Designing a minibinder against mono-oxygenase ydhR

The surface that the binder covered was mostly helical, with loops at its edges, and it mixed charged side chains with threonines, alanines and tryptophans. It belonged to the mono-oxygenase ydhR from Pseudomonadota.

The target sequence: MIVEFVQFRHPKGWSREQVLAEARTTVAKWQANDKLIRKHFLIGDDDMAGAFYIWPTREDAERAHDAAWRDGVIKRTGAPPNIRYFDLQMIIDNADGSVREFAADETQWQT

The starting design, an 81-residue minibinder: GRRSFLDLANFEDKDDFIRFFGAAVKANPYFDLEDIDDDDLVDFLYDRSPLSEDELREFVAENRDEVDALRDEVIDYLRKQ

Modelled complex:
Amino acid sequence: MIVEFVQFRHPKGWSREQVLAEARTTVAKWQANDKLIRKHFLIGDDDMAGAFYIWPTREDAERAHDAAWRDGVIKRTGAPPNIRYFDLQMIIDNADGSVREFAADETQWQT
Amino acid sequence: GRRSFLDLANFEDKDDFIRFFGAAVKANPYFDLEDIDDDDLVDFLYDRSPLSEDELREFVAENRDEVDALRDEVIDYLRKQ
């Protein structure tokens, strides 16, 4: 189980509402990906935006963020995407009171 | 029923599509209004649609008149910026 963290700069002067409206246009793509467990779309300070993805494997993430996608990001922003990968070890979720631990090679998400 | 461009992703209406596609094209520092082509449209839609590149290119080929009209509207929108 892995976390992929993607960061990029959104266009200068875009409001929170404009960044979110642009992100909404991508929902159908991510809902159709049967490997994607969760995506958190994020807005930060200083024209920063990003997303956390939870994937079963790094290969699943790299298949979704393939060469065509990466070339598209370069075309739209003039730079390659900033991507970091993390092994997902534990989730503490106080909204449902759960704690989930993941083995190093675990690929199953159980609800 | 027959798909339209608005159904390929989560666009609210045609103005929403034009605004976001126009912004994506304009973000390229070397863009030229006369060089907006099918590849630009496919690349933009590939980021937002569940369809593959091949499926998107097939949709574009099957909907030539709608694509050409949309391209002209995007060019007109960008000229007003």

Nothing here was made or tested in a laboratory; all structures and binding effects were predicted. Every mutation was in the binder, and each candidate was built on, and compared with, the best design so far.

1. With Phe20→Ala, the binder was predicted to hold the target less firmly. In the binder's second helix, Phe20 had rested against target Trp14, Ala21, Glu22 and Thr25. The candidate yielded no reliable complex, probably because a methyl group could not cover what the ring had covered.

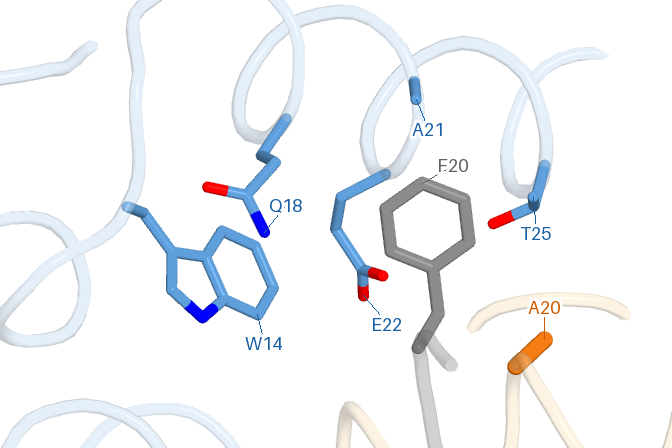
Phe20→Ala near target Trp14, Ala21, Glu22 and Thr25, with the old side chain gray, the new one orange and target residues blue. These views use one predicted model apiece and draw its polar contacts as dashes; the text follows the consensus of the predictions, so the two can differ.

2. Under Arg48→Leu and Glu53→Tyr, predicted affinity moved downward. Arg48, in the third helix, had formed a salt bridge with target Glu22, hydrogen-bonded to Thr25 and lain along Thr25 and Thr26. Leucine offered neither charge nor a hydrogen-bonding side chain. Glu53, in the fourth helix, had only grazed target Ala68. The new complex was uncertain, and neither mutation could be blamed alone.

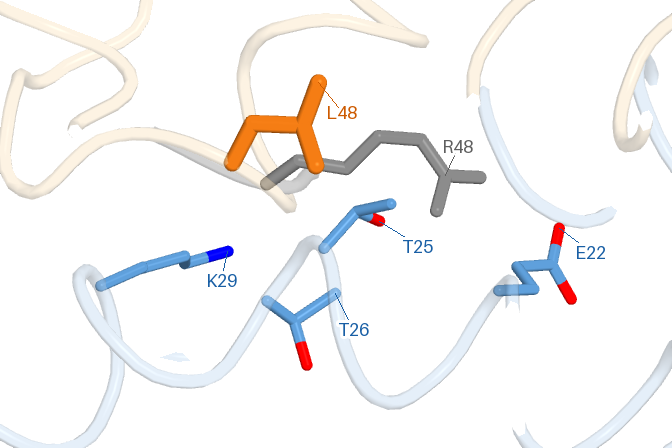
Arg48→Leu beside target Glu22, Thr25, Thr26 and Lys29.

3. Ala9→Val: predicted binding deteriorated versus the best design so far. Ala9, in the first helix, had just brushed target Thr25, and the candidate could not be placed with confidence. Branched valine may have crowded this spot or strained the helix.

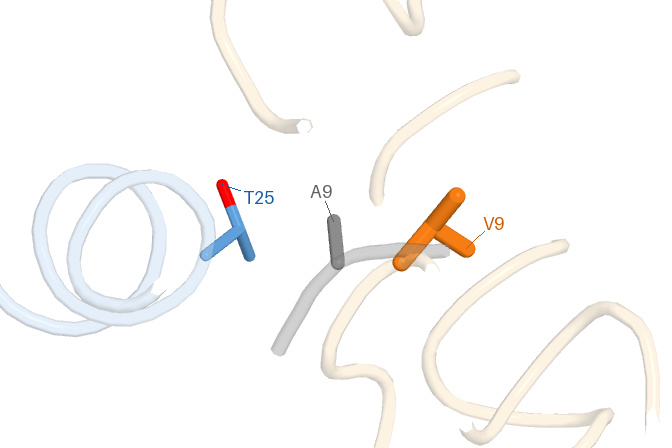
Ala9→Val beside target Thr25.

4. With Asn10→Thr, Ala27→Tyr and Arg48→Thr, the modelled grip weakened. Loop residue Asn10 had touched target Thr25 and hydrogen-bonded to the backbone of Val27 and Ala28, while binder Ala27 had skimmed target Arg76. No dependable complex emerged. The short, neutral threonine could not replace Arg48's salt bridge, though any of the mutations might have contributed.

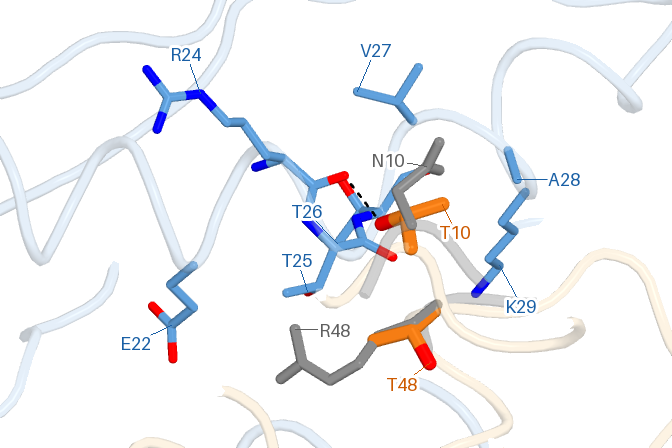
Asn10→Thr and Arg48→Thr near target Glu22, Thr25, Val27 and Ala28.

5. Under Asn10→Asp, Phe20→Gln and Arg48→Lys, computed affinity fell. The binder's placement was again uncertain. Lysine kept a positive charge for target Glu22 but lacked arginine's broad hydrogen-bonding tip. Aspartate lacked asparagine's amide donor, and glutamine lacked the aromatic ring, so lysine's own effect remained unknown.

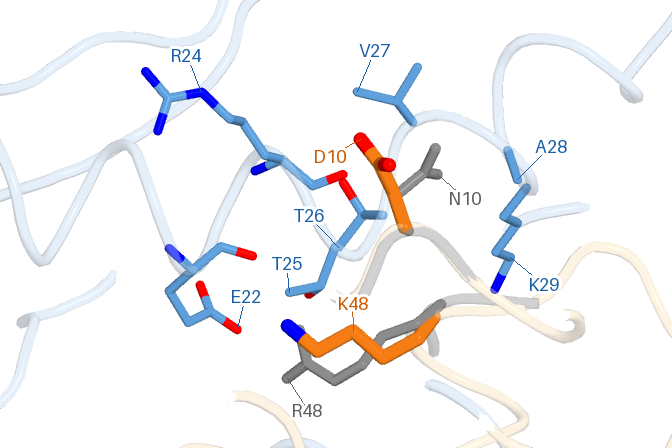
Arg48→Lys and Asn10→Asp, overlaid on the earlier complex, near target Glu22, Thr25, Val27 and Ala28.

6. Ala9→Gly, Ala24→Val, Asp47→Leu and Arg48→Val: predicted binding declined. Asp47, in the third helix, had hydrogen-bonded to target Trp69 and paired with Arg76, which binder Ala24 also touched. The candidate had no convincing complex. Replacing neighbouring charged residues with greasy ones plausibly left the target's charges without partners, although no mutation was isolated.

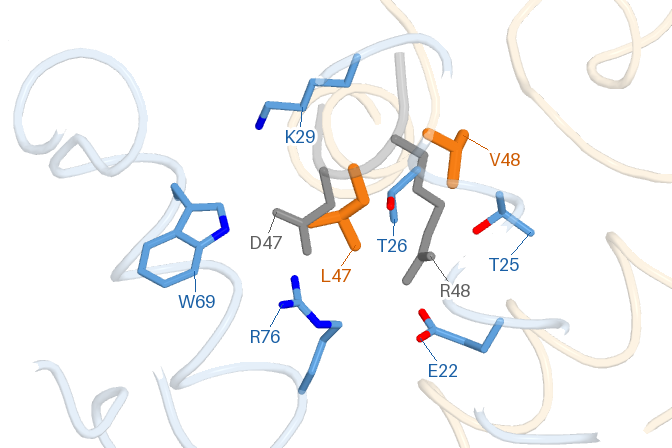
Asp47→Leu and Arg48→Val, overlaid on the earlier complex, near target Glu22, Thr25, Trp69 and Arg76.

7. With Arg48→Ala, the binder was expected to hold the target less firmly. This time the arginine was changed alone, and that sufficed to leave the complex in doubt. Its reach to target Glu22 and its contacts with Thr25 and Thr26 apparently helped to anchor the binder.

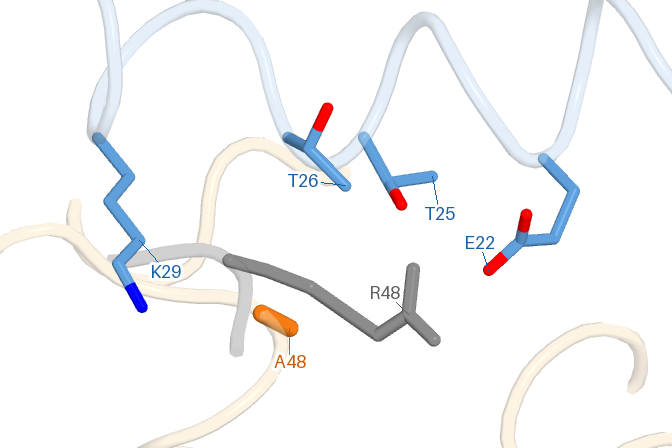
Arg48→Ala, overlaid on the earlier complex, near target Glu22, Thr25 and Thr26.

8. Under Phe20→Glu and Arg48→Asn, predicted affinity dropped. No trustworthy arrangement was found. Both original residues had contacted target Glu22, and the candidate removed its positive partner while potentially bringing a negative charge close, a likely mismatch.

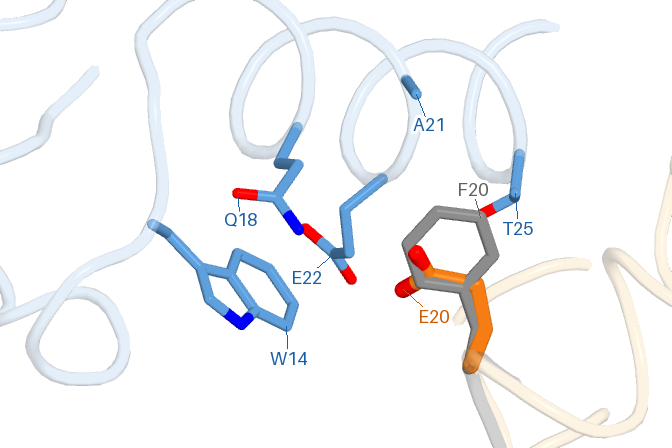
Phe20→Glu, overlaid on the earlier complex, near target Trp14, Ala21, Glu22 and Thr25.

9. Asp43→Ser: predicted binding improved over the best design so far. This third-helix position exchanged a salt bridge with target Lys75 for a backbone hydrogen bond with Arg76. Binder Arg48 also ceased to sit near the like charge of target Arg76. Perhaps the small, neutral serine let the helix settle more comfortably. The mutation was carried forward.

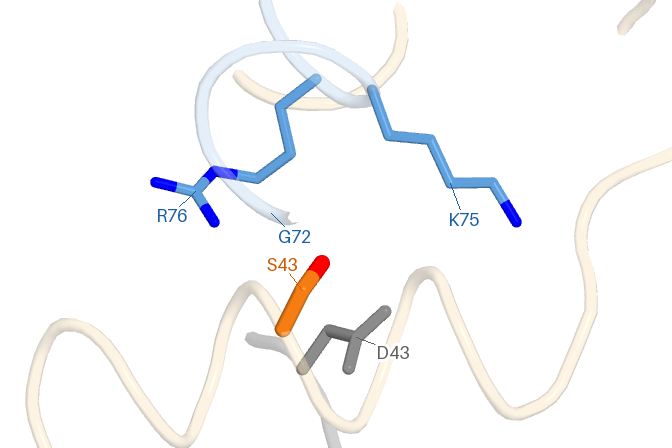
Asp43→Ser near target Gly72, Lys75 and Arg76.

10. With Gly1→Ser, Asp35→Gly and Ala61→Glu, the binder was predicted to hold the target more firmly. These positions, in loops and the fourth helix, had no steady target contact before or after. Elsewhere, binder Pro50 gained contact with target Ala32 and binder Glu53 with target Ala68, while Asn10 lost its links to target Thr25 and Val27. The benefit was presumably indirect, and all three mutations were kept.

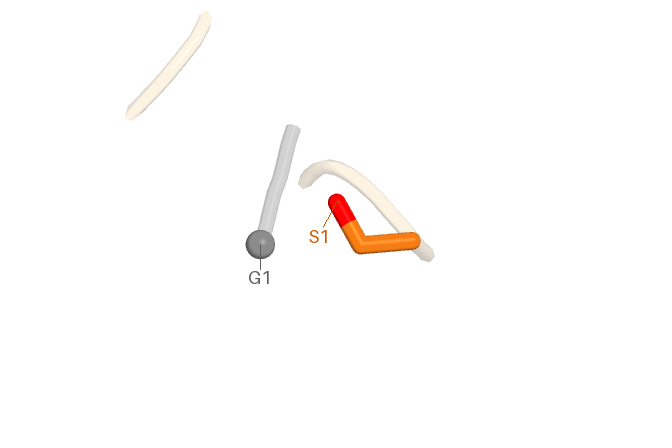
Gly1→Ser, with the old binder overlaid on the new complex and no target residue close enough to draw.

11. Under Arg2→Pro and Asp68→Glu, modelled affinity moved downward. Neither the loop near the binder's start nor the fifth-helix position engaged the target in either version, so the contacts did not explain the loss.

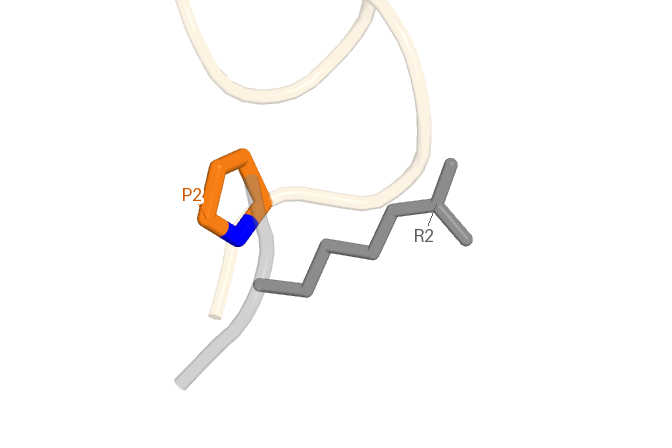
Arg2→Pro, with the old binder overlaid on the new complex and no target residue close enough to draw.

12. Phe11→His and Glu53→Asp: predicted binding held about steady. Histidine kept the loop's contact with target Thr25, and aspartate still met target Ala68, suggesting that similar side chains could serve. Binder Phe20 lost target Thr25 but, along with binder Ala23, gained Trp14, while Asn10 regained Thr25. The candidate was not adopted.

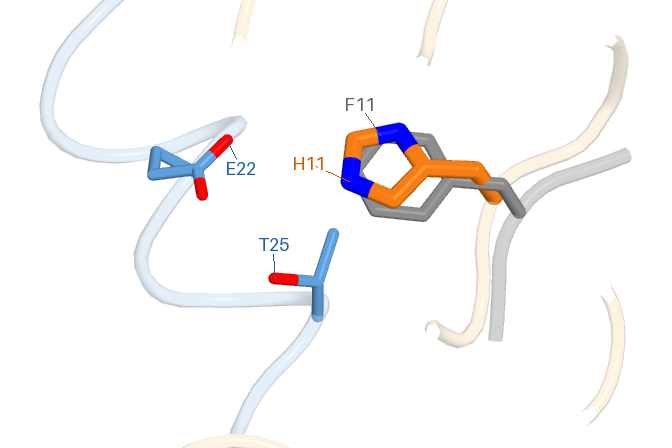
Phe11→His near target Glu22 and Thr25, with the old binder overlaid on the new complex.

13. With Ala9→Val, Phe20→Tyr, Pro29→Met and Tyr46→Phe, the predicted hold became far weaker. Tyr46, in the third helix, had lain against target Asp66, Ala68 and Trp69, with a hydrogen bond to Asp66 and a backbone one to Lys29. Phenylalanine lacked the hydroxyl that presumably served Asp66. However, Ala9→Val had already hurt alone, Phe20 gained a polar group, and a non-contacting loop lost its proline. With no reliable complex, the causes were inseparable.

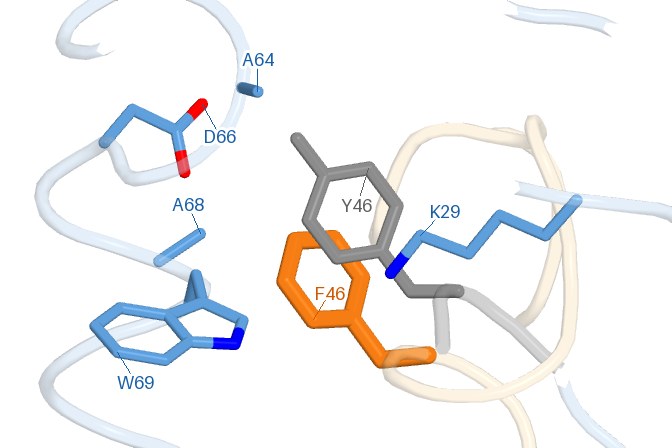
Tyr46→Phe near target Lys29, Asp66, Ala68 and Trp69.

14. Under Asn10→Lys and Asp40→Pro, computed affinity fell steeply. Asn10 had by then only grazed target Ala28, but Asp40 had leaned on target Lys75 and formed a salt bridge with it. Proline removed that charge and may have distorted the third helix. The complex was uncertain, and the new lysine could have contributed too.

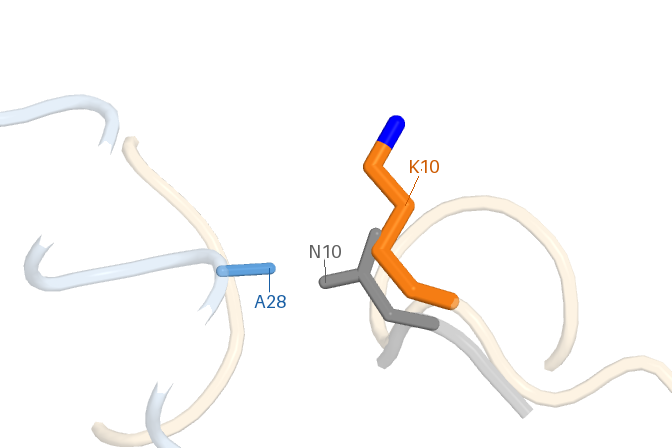
Asn10→Lys beside target Ala28.

15. Lys14→Leu and Asn28→Gly: predicted binding improved. Position 14, in the second helix, stayed clear of the target, and loop position 28 still only skimmed target Lys75 and Arg76. Binder Pro29, however, came to rest on target Thr77. Glycine may have eased the loop into place, though it was not tried alone. Both mutations were carried forward.

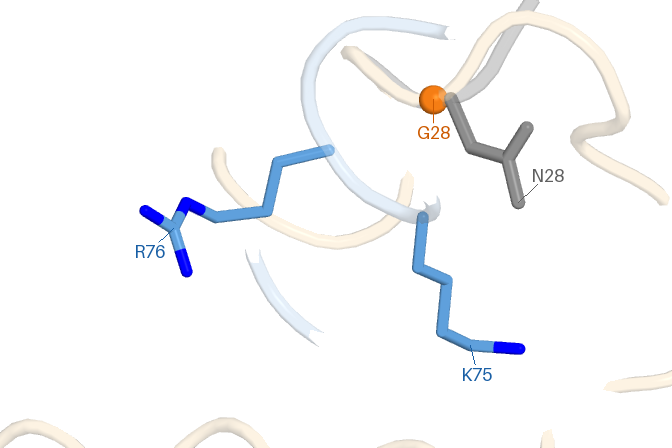
Asn28→Gly near target Lys75 and Arg76.

16. With Ala9→Gly, the binder was predicted to hold the target far less firmly. The light touch on target Thr25 persisted. Binder Asn10 traded target Ala28 for contact and a backbone hydrogen bond with Thr25, Phe20 gained target Trp14, and binder Ala27 lost target Pro11. These shifts hardly explained so large a loss. Since valine had also hurt, alanine's small size and preference for helices probably mattered.

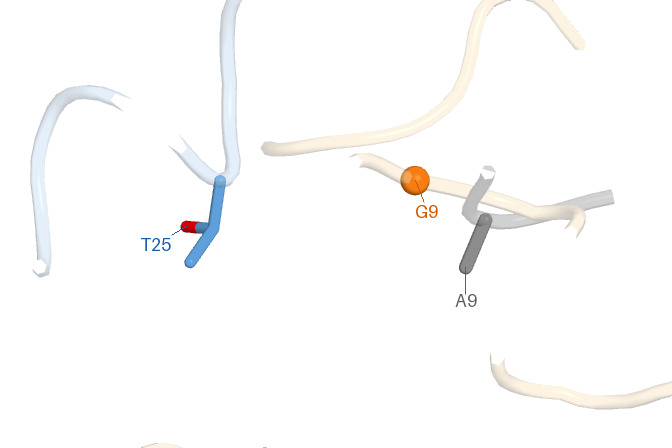
Ala9→Gly beside target Thr25.

17. Under Gly22→Ala, Tyr30→Asp, Glu34→Asp and Asp68→Glu, predicted affinity moved upward. None of these positions had steady target contact before or after. Alanine may have steadied the second helix, but the contacts offered no explanation. Asp68→Glu had also appeared in a losing candidate, so its own effect stayed unclear. All four mutations were kept.

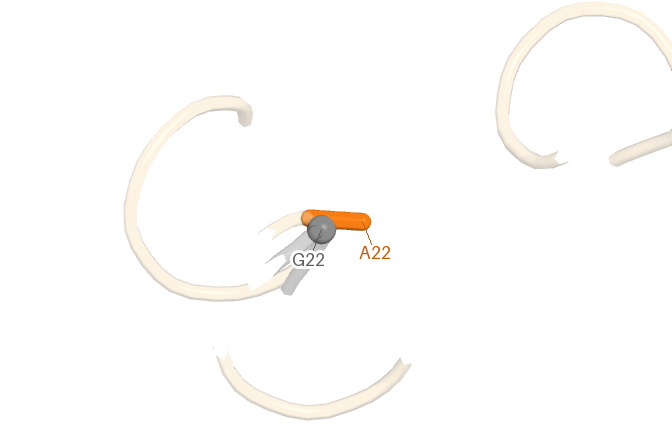
Gly22→Ala, with no target residue close enough to draw.

That last candidate was the best overall, with a confidently modelled interface and far better predicted binding than the start. It carried Gly1→Ser, Lys14→Leu, Gly22→Ala, Asn28→Gly, Tyr30→Asp, Glu34→Asp, Asp35→Gly, Asp43→Ser, Ala61→Glu and Asp68→Glu.

The final sequence: SRRSFLDLANFEDLDDFIRFFAAAVKAGPDFDLDGIDDDDLVSFLYDRSPLSEDELREFVEENRDEVEALRDEVIDYLRKQ

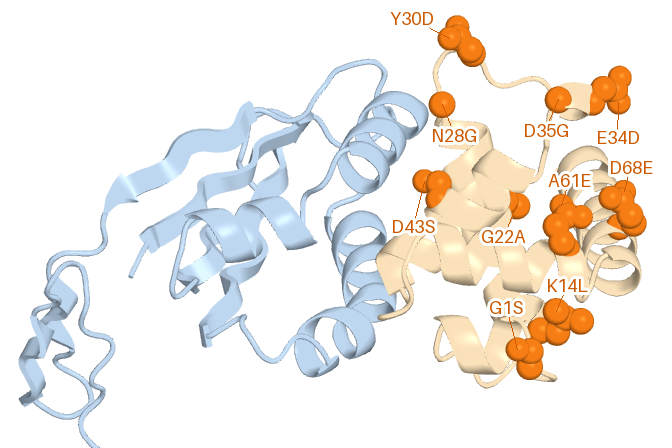
The final complex, with the target pale blue, the binder pale orange and side chains that differ from the start as orange spheres.

So what did this target want? The predictions most clearly favored keeping Arg48, long and positive, for target Glu22, Thr25 and Thr26; Phe20, large and nonpolar, over target Ala21, Glu22 and Thr25; and the small Ala9. Each suffered when replaced alone. On less direct evidence, they favored Tyr46, with its ring and hydroxyl at target Asp66, Ala68 and Trp69, and the acidic Asp40 and Asp47 opposite target Lys75 and Arg76. Binder Asn10, Phe11, Ala27, Pro29, Pro50 and Glu53 completed the interface, with histidine at 11 and aspartate at 53 tolerated together.

The predictions argued against trimming Phe20 or Arg48, putting glycine or valine at 9 and, more tentatively, removing the acids at 40 and 47. Not every salt bridge was worth keeping, since serine was preferred at 43. The other predicted gains came from groups of mutations at the rim or away from the target, with the central side chains left intact.